# Editing an antibody Fv against a Bacillota DUF1858 domain-containing protein

Target sequence: MAKFTPQSLVEDILNNPEAVKVVESLVPGVSKNPMIKMVKKFTLEKLSSLPQANLPKEKLDRLLQELNDKVKD

Starting Fv: VH: QVQLQQPGAELVKPGASVRLSCKASGYNFTKGFMYWVRQRPGQGLQSIGGIYALIEFTNFNERFKTKATLTVDKSSSIAYLQLNSLTSEDSAVYYCTRLEKAENALVFGYWGQGTLVTVSA VL: DIQMTQTTSSLSASLGDRVTISCRASQDISNELNWYQQKPDGTVKLLIYYTSRLESGVSSRFSGSGSGTDYSLTIKNLEQEDIATYFCQQTYDELLTFGGGTKLEIK

Predicted complex (target, then binder):
């Protein structure tokens, strides 16, 4: 079972095609941002702390909820 | 405009360490990656690694992880490359270069002039 | 790690010629491939990014193409200023690896 938390790595999302679809539905264009590969070892919480990630706490919480609702093992 | 200033040369002894500087101006230094590239005499460009200045996060190519340390001085907008336990194989030109986004692609759009490091007894 | 190979280390051509420089990646890099020019004085500049996009201020005599693992840089109507070494670079992952370079000399 895929479980996503603030401690999940960015690469865990990128390596899961279903997770990528969920991310694209909530934050269109994020998976196409070339800088995302440069931070693949960040946790989602750490990524949200960067202003240019445009992933404030409320967006991160919504993303985690959608990931856990929609992504199956 | 964007400028990356590096000293022209450093002469160092085998076994010593050296810290190379790259002073950045003309852009927001803290919100980006600075990369370092080595070029040995007569050879090609080798990406060493980069540092994201705001949080000092580093990406390293594996072959350089024990040889090199990347740091920054955010208040002065200076990136540093420290090379340890120098040997003649470390004699090279070392470039700093800014990683940036161009039309959803990553590029090294701005380069320093390079610092020639000579390791000589 | 992604390895970038430029099998031709040096290339000699005449003014006005058309040359093609090849670059191969050890895996599919989805067109995330740049080309750089290094002049004899050591100055490095970006020519082409994302396989085929020409950097601002770069002559349209330069063009890039390719996909998957195989990429190339084409220089048409060679001029004296094109004497340089040309490097490909993958930007598919965070290592940003360069090819070994192809030195272009003009006869």
């Amino acid at each position: 079972m895929a479980k996503f938390t603030p401690q999940s790595l960015v690469e865990d999302i990128l390596n899961n095609p279903e997770a990528v679809k969920v991310v694209e539905s909530l934050v269109p264009g994020v998976s196409k941002n070339p800088m995302i590969k440069m931070v693949k070892k960040f946790t989602l919480e750490k990524l949200s702390s960067l202003p240019q990630a445009n992933l404030p706490k409320e967006k991160l919480d919504r993303l985690l909820q959608e990931l856990n609702d929609k992504v199956k093992d | 405009q964007v400028q990356l200033q590096q000293p022209g040369a450093e002469l160092v002894k085998p076994g010593a360490s050296v810290r190379l500087s790259c002073k950045a101006s003309g852009y927001n230094f803290t919100k980006g990656f600075m990369y370092w590239v080595r070029q040995r005499p007569g050879q090609g460009l080798q990406s060493i690694g980069g540092i994201y200045a705001l949080i000092e996060f580093t990406n390293f190519n594996e072959r350089f992880k024990t040889k090199a340390t990347l740091t920054v001085d955010k208040s002065s907008s200076i990136a540093y490359l420290q090379l340890n336990s120098l040997t003649s194989e470390d004699s090279a030109v070392y470039y700093c270069t800014r990683l940036e986004k161009a039309e959803n692609a990553l590029v090294f759009g701005y380069w320093g002039q390079g610092t020639l490091v000579t390791v000589s007894a | 790690d992604i390895q970038m190979t430029q099998t031709t280390s040096s290339l000699s051509a005449s003014l006005g010629d058309r040359v093609t420089i090849s670059c191969r990646a050890s895996q599919d890099i989805s067109n995330e491939l740049n080309w750089y020019q290094q002049k004899p004085d050591g100055t490095v500049k970006l020519l082409i990014y994302y396989t085929s996009r020409l950097e601002s201020g770069v002559s349209s005599r330069f063009s890039g193409s390719g996909s998957g693992t195989d990429y190339s840089l084409t220089i048409k109507n060679l001029e004296q200023e094109d004497i340089a070494t040309y490097f490909c670079q993958q930007t598919y992952d965070e290592l940003l690896t360069f090819g070994g370079g192809t030195k272009l000399e003009i006869k």

The site on this DUF1858 domain-containing protein combined helical P34, M35, M38 and V39 with loop residues F42 and L50. Around this nonpolar patch lay K37, K40, K41, K46, P51 and Q52. All structures and binding effects here were computed, and none was measured.

Antibody residues are labeled heavy or light and numbered sequentially along each chain, while unlabeled residues belong to the target.

## 1. Heavy E100→P + heavy L106→I

Both edits fell in CDR-H3, where heavy E100 grazed M35 and heavy L106 lay against P34, M35 and M38. The pair was predicted to be tolerated, scoring level with the start, and was not kept.

The proline rested on M35, while the isoleucine retained the leucine's partners and added K37. Light L96 reached M38, but heavy K101 left P34, so gains and losses may have balanced.

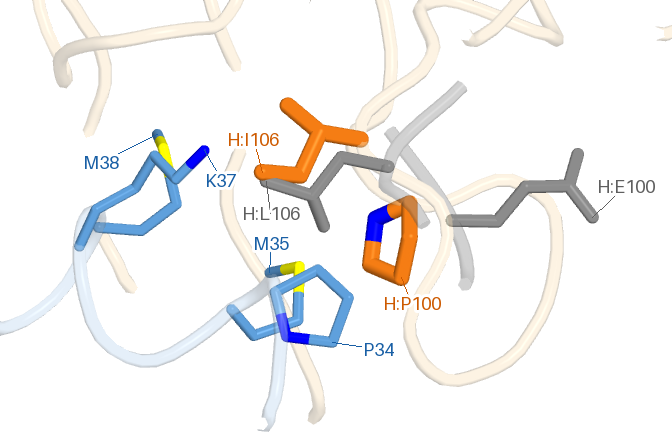
Heavy L106→I + heavy E100→P beside P34, M35, K37 and M38, with old side chains in gray, new ones in orange and target residues in blue. The close-ups each come from a single predicted structure, whose polar contacts are dashed; the discussion ignores those that don't recur across predictions.

## 2. Heavy L106→W

Tryptophan replaced the leucine that touched P34, M35 and M38. The variant scored far below the start and was dropped.

No reliable bound structure emerged, so its contacts were unknown. A bulky indole plausibly did not fit against the helix where leucine and isoleucine had.

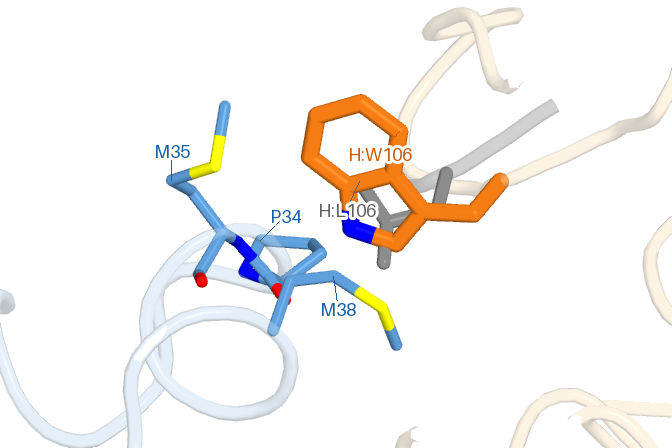
Heavy L106→W with target P34, M35 and M38.

## 3. Heavy F33→K + heavy K101→T

Heavy F33 in CDR-H1 contacted M38, and heavy K101 in CDR-H3 contacted P34. Changing both was computed to be unfavorable, and the start remained the running best.

The complex could not be modelled with confidence. Placing a charge against M38 may have been costly, but the two edits were not separated.

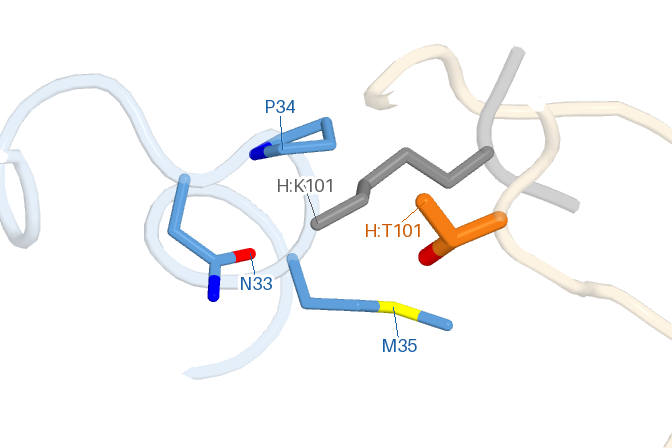
Heavy K101→T near target N33, P34 and M35.

## 4. Heavy F57→E

In CDR-H2, the ring of heavy F57 leaned on F42. With glutamate there, the design was expected to be a much stronger binder, and it became the running best.

The glutamate still touched F42 and also lay along K46, forming a salt bridge with it. Heavy F33 extended its reach to M35, V39 and F42. The gain probably came from giving K46 a polar partner, together with closer seating over the nonpolar patch.

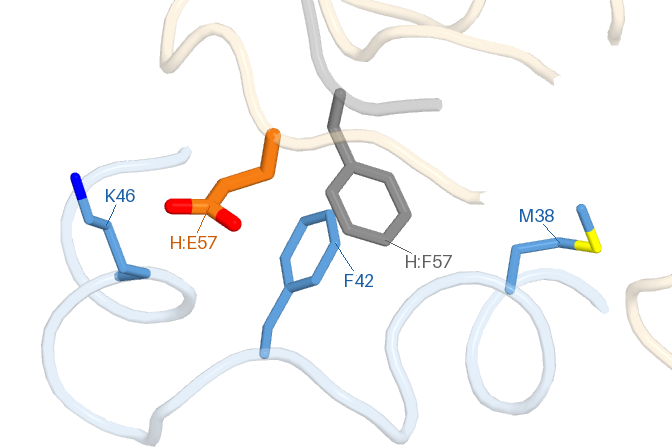
Heavy F57→E with target M38, F42 and K46.

## 5. Heavy Y52→N + heavy N104→D

Heavy Y52 in CDR-H2 touched L50 and hydrogen-bonded to Q52, while heavy N104 in CDR-H3 met P34. The variant scored about level with the running best and was set aside.

The asparagine contacted F42 instead, and the aspartate only brushed P34. Heavy K31 lost its backbone hydrogen bond to Q52, heavy F33 left M35, and heavy L106 left K37. The contacts did not explain why these losses cost so little.

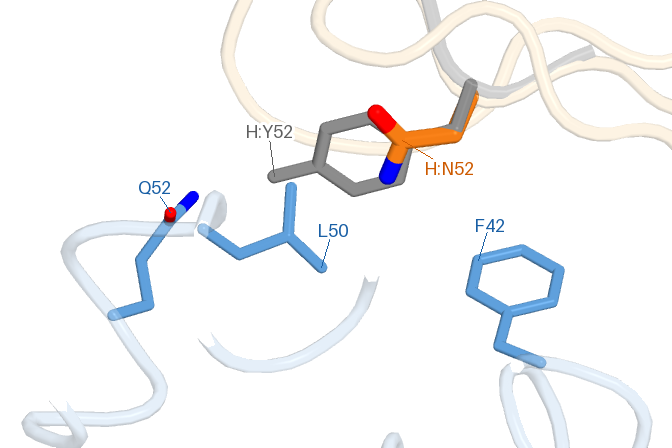
Heavy Y52→N with target F42, L50 and Q52.

## 6. Heavy K31→N + light L95→N

Heavy K31 in CDR-H1 lay against P51 and Q52, with a backbone hydrogen bond to the latter. Light L95 in CDR-L3 had no persistent partner on the target. Together the edits were predicted to be advantageous, and both entered the running best.

Heavy N31 only skimmed P51 and Q52, and light N95 still made no lasting contact, so the interface offered no clear explanation. Removing a positive charge near a lysine-rich target might have helped, although neither edit was tested alone.

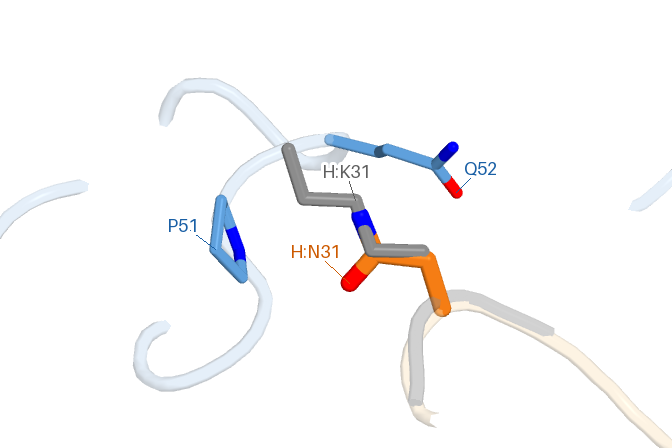
Heavy K31→N beside target P51 and Q52.

## 7. Heavy Y52→V + heavy L106→F

Heavy Y52 now touched F42 and L50 and hydrogen-bonded to Q52, while heavy L106 spanned P34, M35, K37 and M38. This combination was computed to be highly unfavorable and was discarded.

The prediction gave no trustworthy binding arrangement. As with tryptophan, an aromatic ring at heavy 106 may have crowded the helix, though the valine could also have contributed.

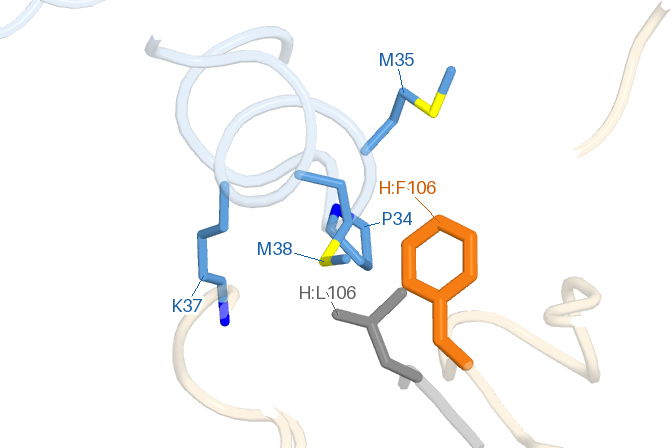
Heavy L106→F with target P34, M35, K37 and M38.

## 8. Heavy F33→S + light L96→M

Heavy F33 covered M35, M38, V39 and F42, and light L96 in CDR-L3 met M38. The variant fell far below the running best.

The methionine preserved the M38 contact, but the serine had no stable hold on the target. Heavy L99 picked up M35. Losing the ring from the middle of the nonpolar patch was the likelier cause, consistent with the earlier lysine variant.

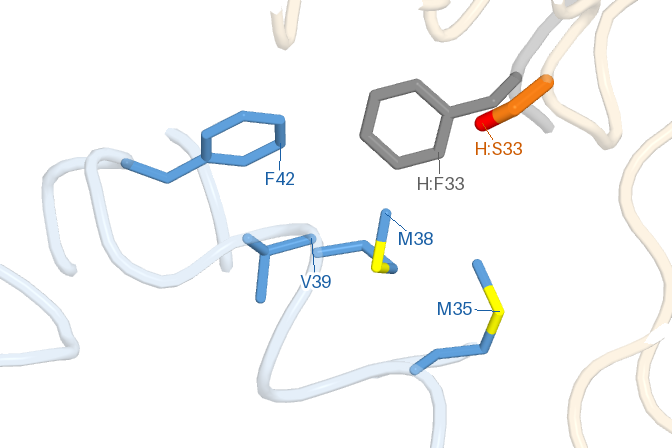
Heavy F33→S with target M35, M38, V39 and F42.

## 9. Heavy Y52→L + heavy L99→D

Heavy Y52 contacted F42, L50 and Q52, and heavy L99 in CDR-H3 rested against M38. Replacing both was predicted to be severely damaging, so neither edit was kept.

The leucine retained F42 and L50 without the Q52 hydrogen bond, and the aspartate merely grazed M35. Heavy L54 gained P51, but heavy K101 and heavy L106 lost P34, and light Y92 lost its backbone hydrogen bond to K37. Since the variant with asparagine at heavy 52 had tolerated losing the Q52 bond, a carboxylate beside the methionines seemed the more probable problem.

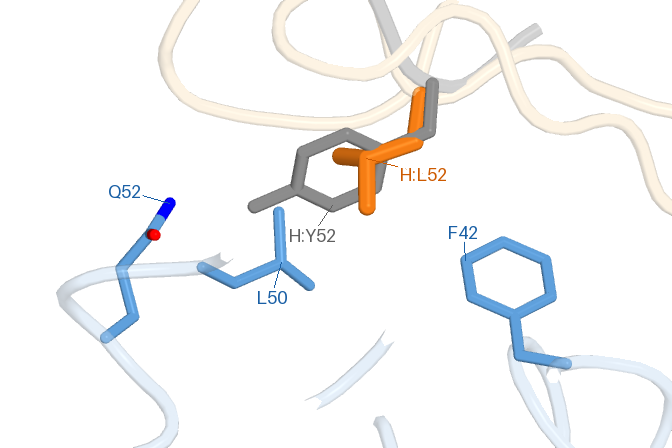
Heavy Y52→L with target F42, L50 and Q52.

## 10. Heavy I55→D + heavy L106→G

Heavy I55 in CDR-H2 sat against F42 and L50, and heavy L106 against P34, M35, K37 and M38. The result was expected to be a far weaker binder and was not carried forward.

Both replacements made only glancing contacts, the aspartate with F42, K46 and L50 and the glycine with P34 and M35. Heavy F33 left M35, heavy Y35 left M38, and light T91 lost its backbone hydrogen bond to K37. Heavy N31 bonded to Q52, and heavy L99 and heavy K101 reached M35, but this apparently could not offset removing nonpolar bulk from both ends of the site.

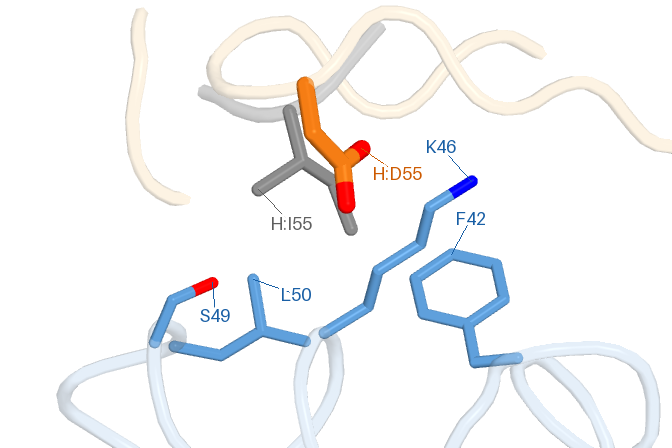
Heavy I55→D with target F42, K46, S49 and L50.

## 11. Heavy L54→R

Heavy L54 in CDR-H2 touched L50. Arginine was predicted to be tolerated, with no clear gain, and the running best stood.

The new side chain lay against P51 instead. This position probably sat at the rim, where a charged tip could remain in solvent.

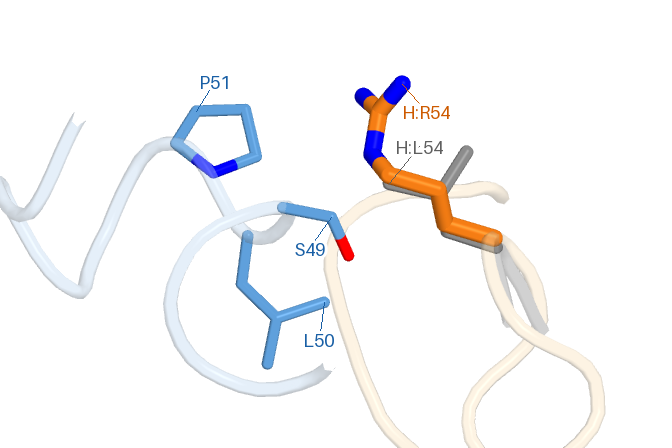
Heavy L54→R beside target S49, L50 and P51.

## 12. Heavy K101→Q + light E94→D

Heavy K101 met P34, while light E94 in CDR-L3 touched M38 and formed a salt bridge with K40. The computed effect was neutral, and the edits were not retained.

The contacts with P34 and M38 survived, but the shorter aspartate lost the K40 bridge. That ion pair may have contributed little, as is common when charges are exposed to water.

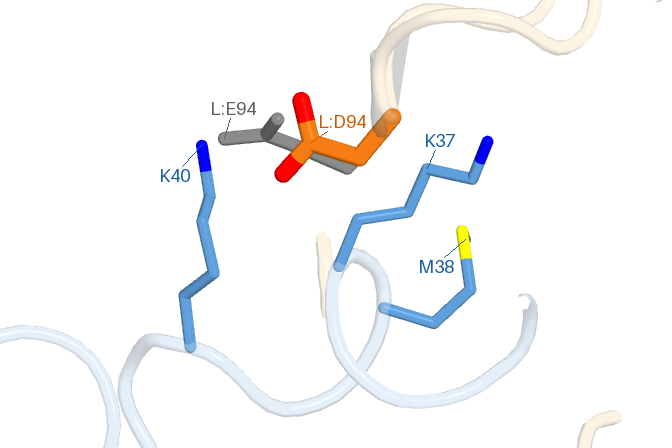
Light E94→D with target K37, M38 and K40.

## 13. Heavy A105→V

Heavy A105 in CDR-H3 only brushed P34. The valine variant scored about the same as the running best and did not replace it.

Valine's contact was just as faint, suggesting that its extra bulk buried little surface. A new hydrogen bond from heavy N31 to Q52 brought no evident benefit.

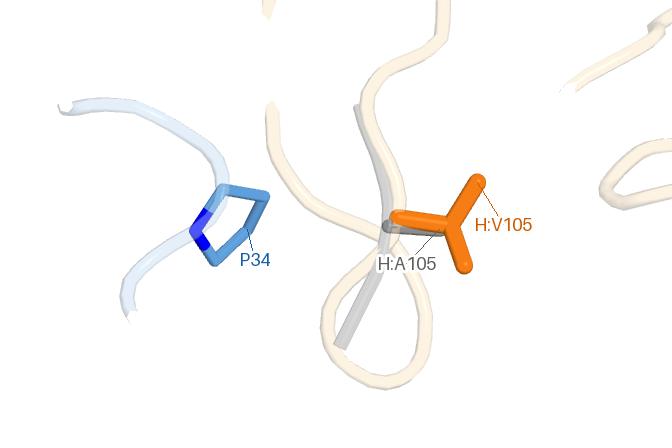
Heavy A105→V near target P34.

## 14. Heavy I55→V + heavy E57→Q

Heavy I55 contacted F42 and L50, while heavy E57 lay against F42 and K46 and salt-bridged the lysine. The pair was computed to be favorable and became the running best.

The valine kept F42 and L50 and added K46. The glutamine retained both neighbors, exchanged the salt bridge for a hydrogen bond to K46, and bonded to the K41 backbone. Unlike a carboxylate, an amide can donate as well as accept hydrogen bonds, so polarity probably mattered more here than charge. The valine's share of the gain was unresolved.

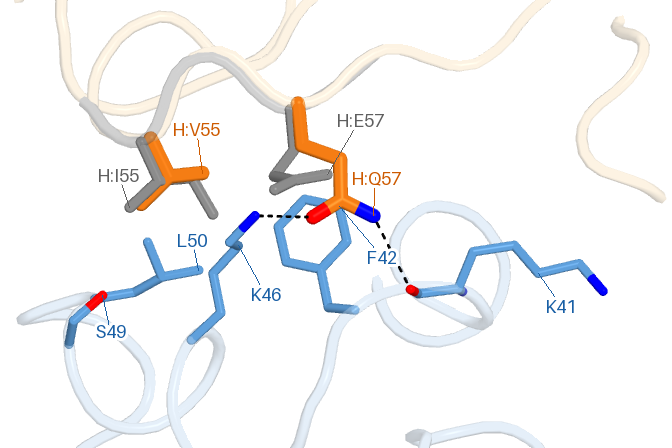
Heavy I55→V + heavy E57→Q with target K41, F42, K46, S49 and L50.

## 15. Heavy L54→R

This edit returned with the altered CDR-H2, in which heavy L54 still touched L50. Predicted binding was essentially unchanged, and the leucine stayed.

Arginine again shifted to P51. Q52 gained hydrogen bonds from heavy Y52 and the heavy N31 backbone, suggesting that bonds at this edge counted for little.

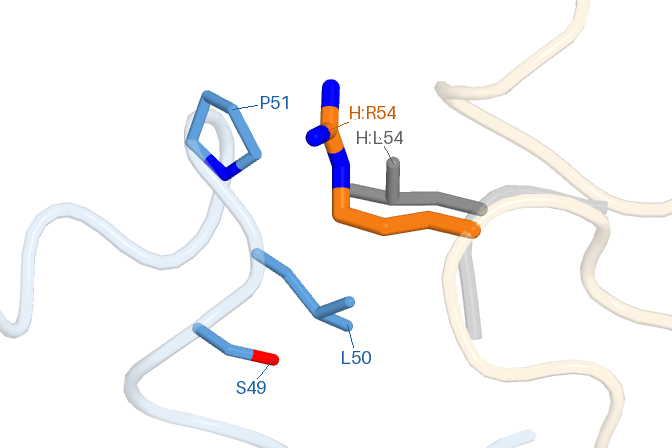
Heavy L54→R with target S49, L50 and P51.

## 16. Heavy K101→Q

Glutamine replaced the lysine against P34, this time alone. It was predicted to be tolerated without advantage and was not adopted.

The P34 contact persisted, probably because it relied on the methylene groups both side chains share.

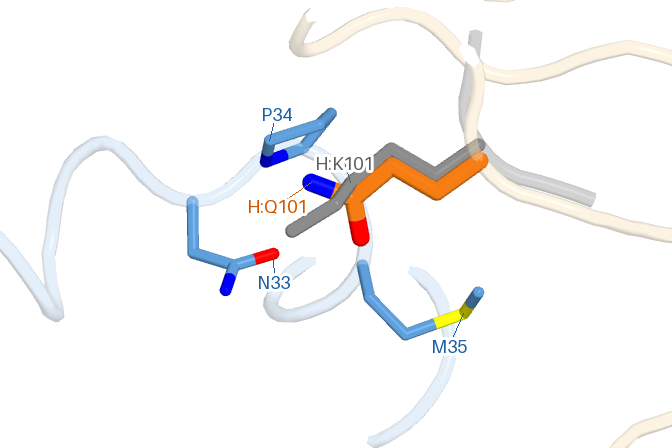
Heavy K101→Q near target N33, P34 and M35.

## 17. Heavy T58→A + heavy A102→I

Neither heavy T58 in CDR-H2 nor heavy A102 in CDR-H3 consistently touched the target. The variant scored on a par with the running best, which was retained.

The replacements also stayed clear of the target, which likely explained the lack of effect.

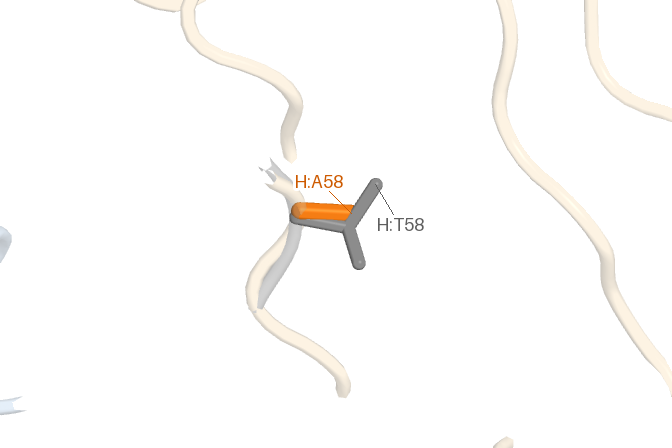
Heavy T58→A, with no target residue near enough to be drawn.

## 18. Heavy L54→R + heavy K101→Q

These edits combined changes at the leucine touching L50 and the lysine touching P34. The computed outcome was again neutral, and neither was kept.

Arginine met P51, glutamine held P34, and heavy Y52 hydrogen-bonded to Q52. The two positions appeared as permissive together as apart.

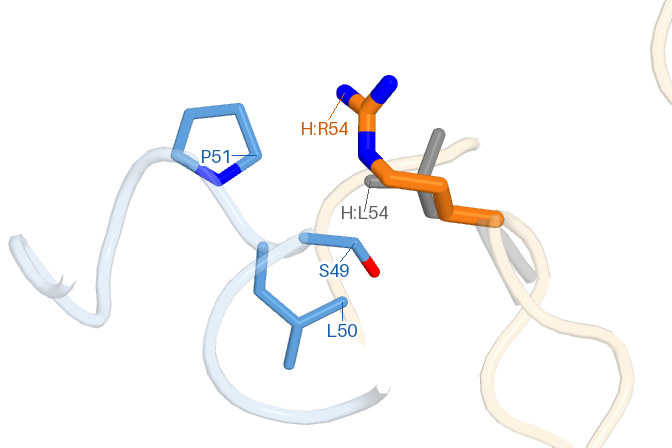
Heavy L54→R near target S49, L50 and P51.

## The final design

Variant 14 was the overall best and was expected to be a much stronger binder than the start. It carried heavy K31→N + heavy I55→V + heavy F57→Q + light L95→N, and its interface was predicted with confidence.

Final Fv: VH: QVQLQQPGAELVKPGASVRLSCKASGYNFTNGFMYWVRQRPGQGLQSIGGIYALVEQTNFNERFKTKATLTVDKSSSIAYLQLNSLTSEDSAVYYCTRLEKAENALVFGYWGQGTLVTVSA VL: DIQMTQTTSSLSASLGDRVTISCRASQDISNELNWYQQKPDGTVKLLIYYTSRLESGVSSRFSGSGSGTDYSLTIKNLEQEDIATYFCQQTYDENLTFGGGTKLEIK

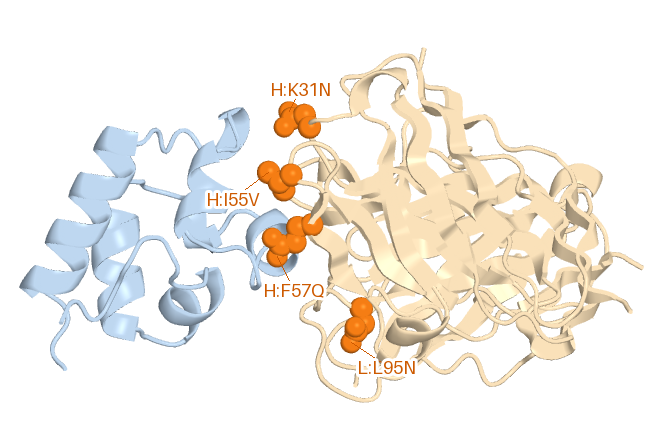
The whole final complex, with the target in pale blue, the binder in pale orange and side chains that differ from the start as orange spheres.

## What the target wanted from a binder

The predictions favored nonpolar cover centered on M38. This meant an aromatic ring at heavy 33, leucine at heavy 99 and a medium aliphatic side chain at heavy 106, with heavy Y35 and light L96 alongside. At F42, K46 and L50, they favored a branched nonpolar residue at heavy 55 beside glutamate or glutamine at heavy 57, with the valine and glutamine pair scoring best.

Polar contacts framed this core. Heavy N59 bonded to the M38 backbone, and K37 was held by light E32 and the backbones of light T91 and light Y92, although edits never tested these residues directly. Heavy 54, 101 and 105 accepted some substitutions without predicted gain, and the bonds to K40 and Q52 appeared dispensable.

The predictions argued most directly against tryptophan at heavy 106. Paired edits also cautioned against phenylalanine or glycine there, lysine or serine at heavy 33, and aspartate at heavy 55 or 99.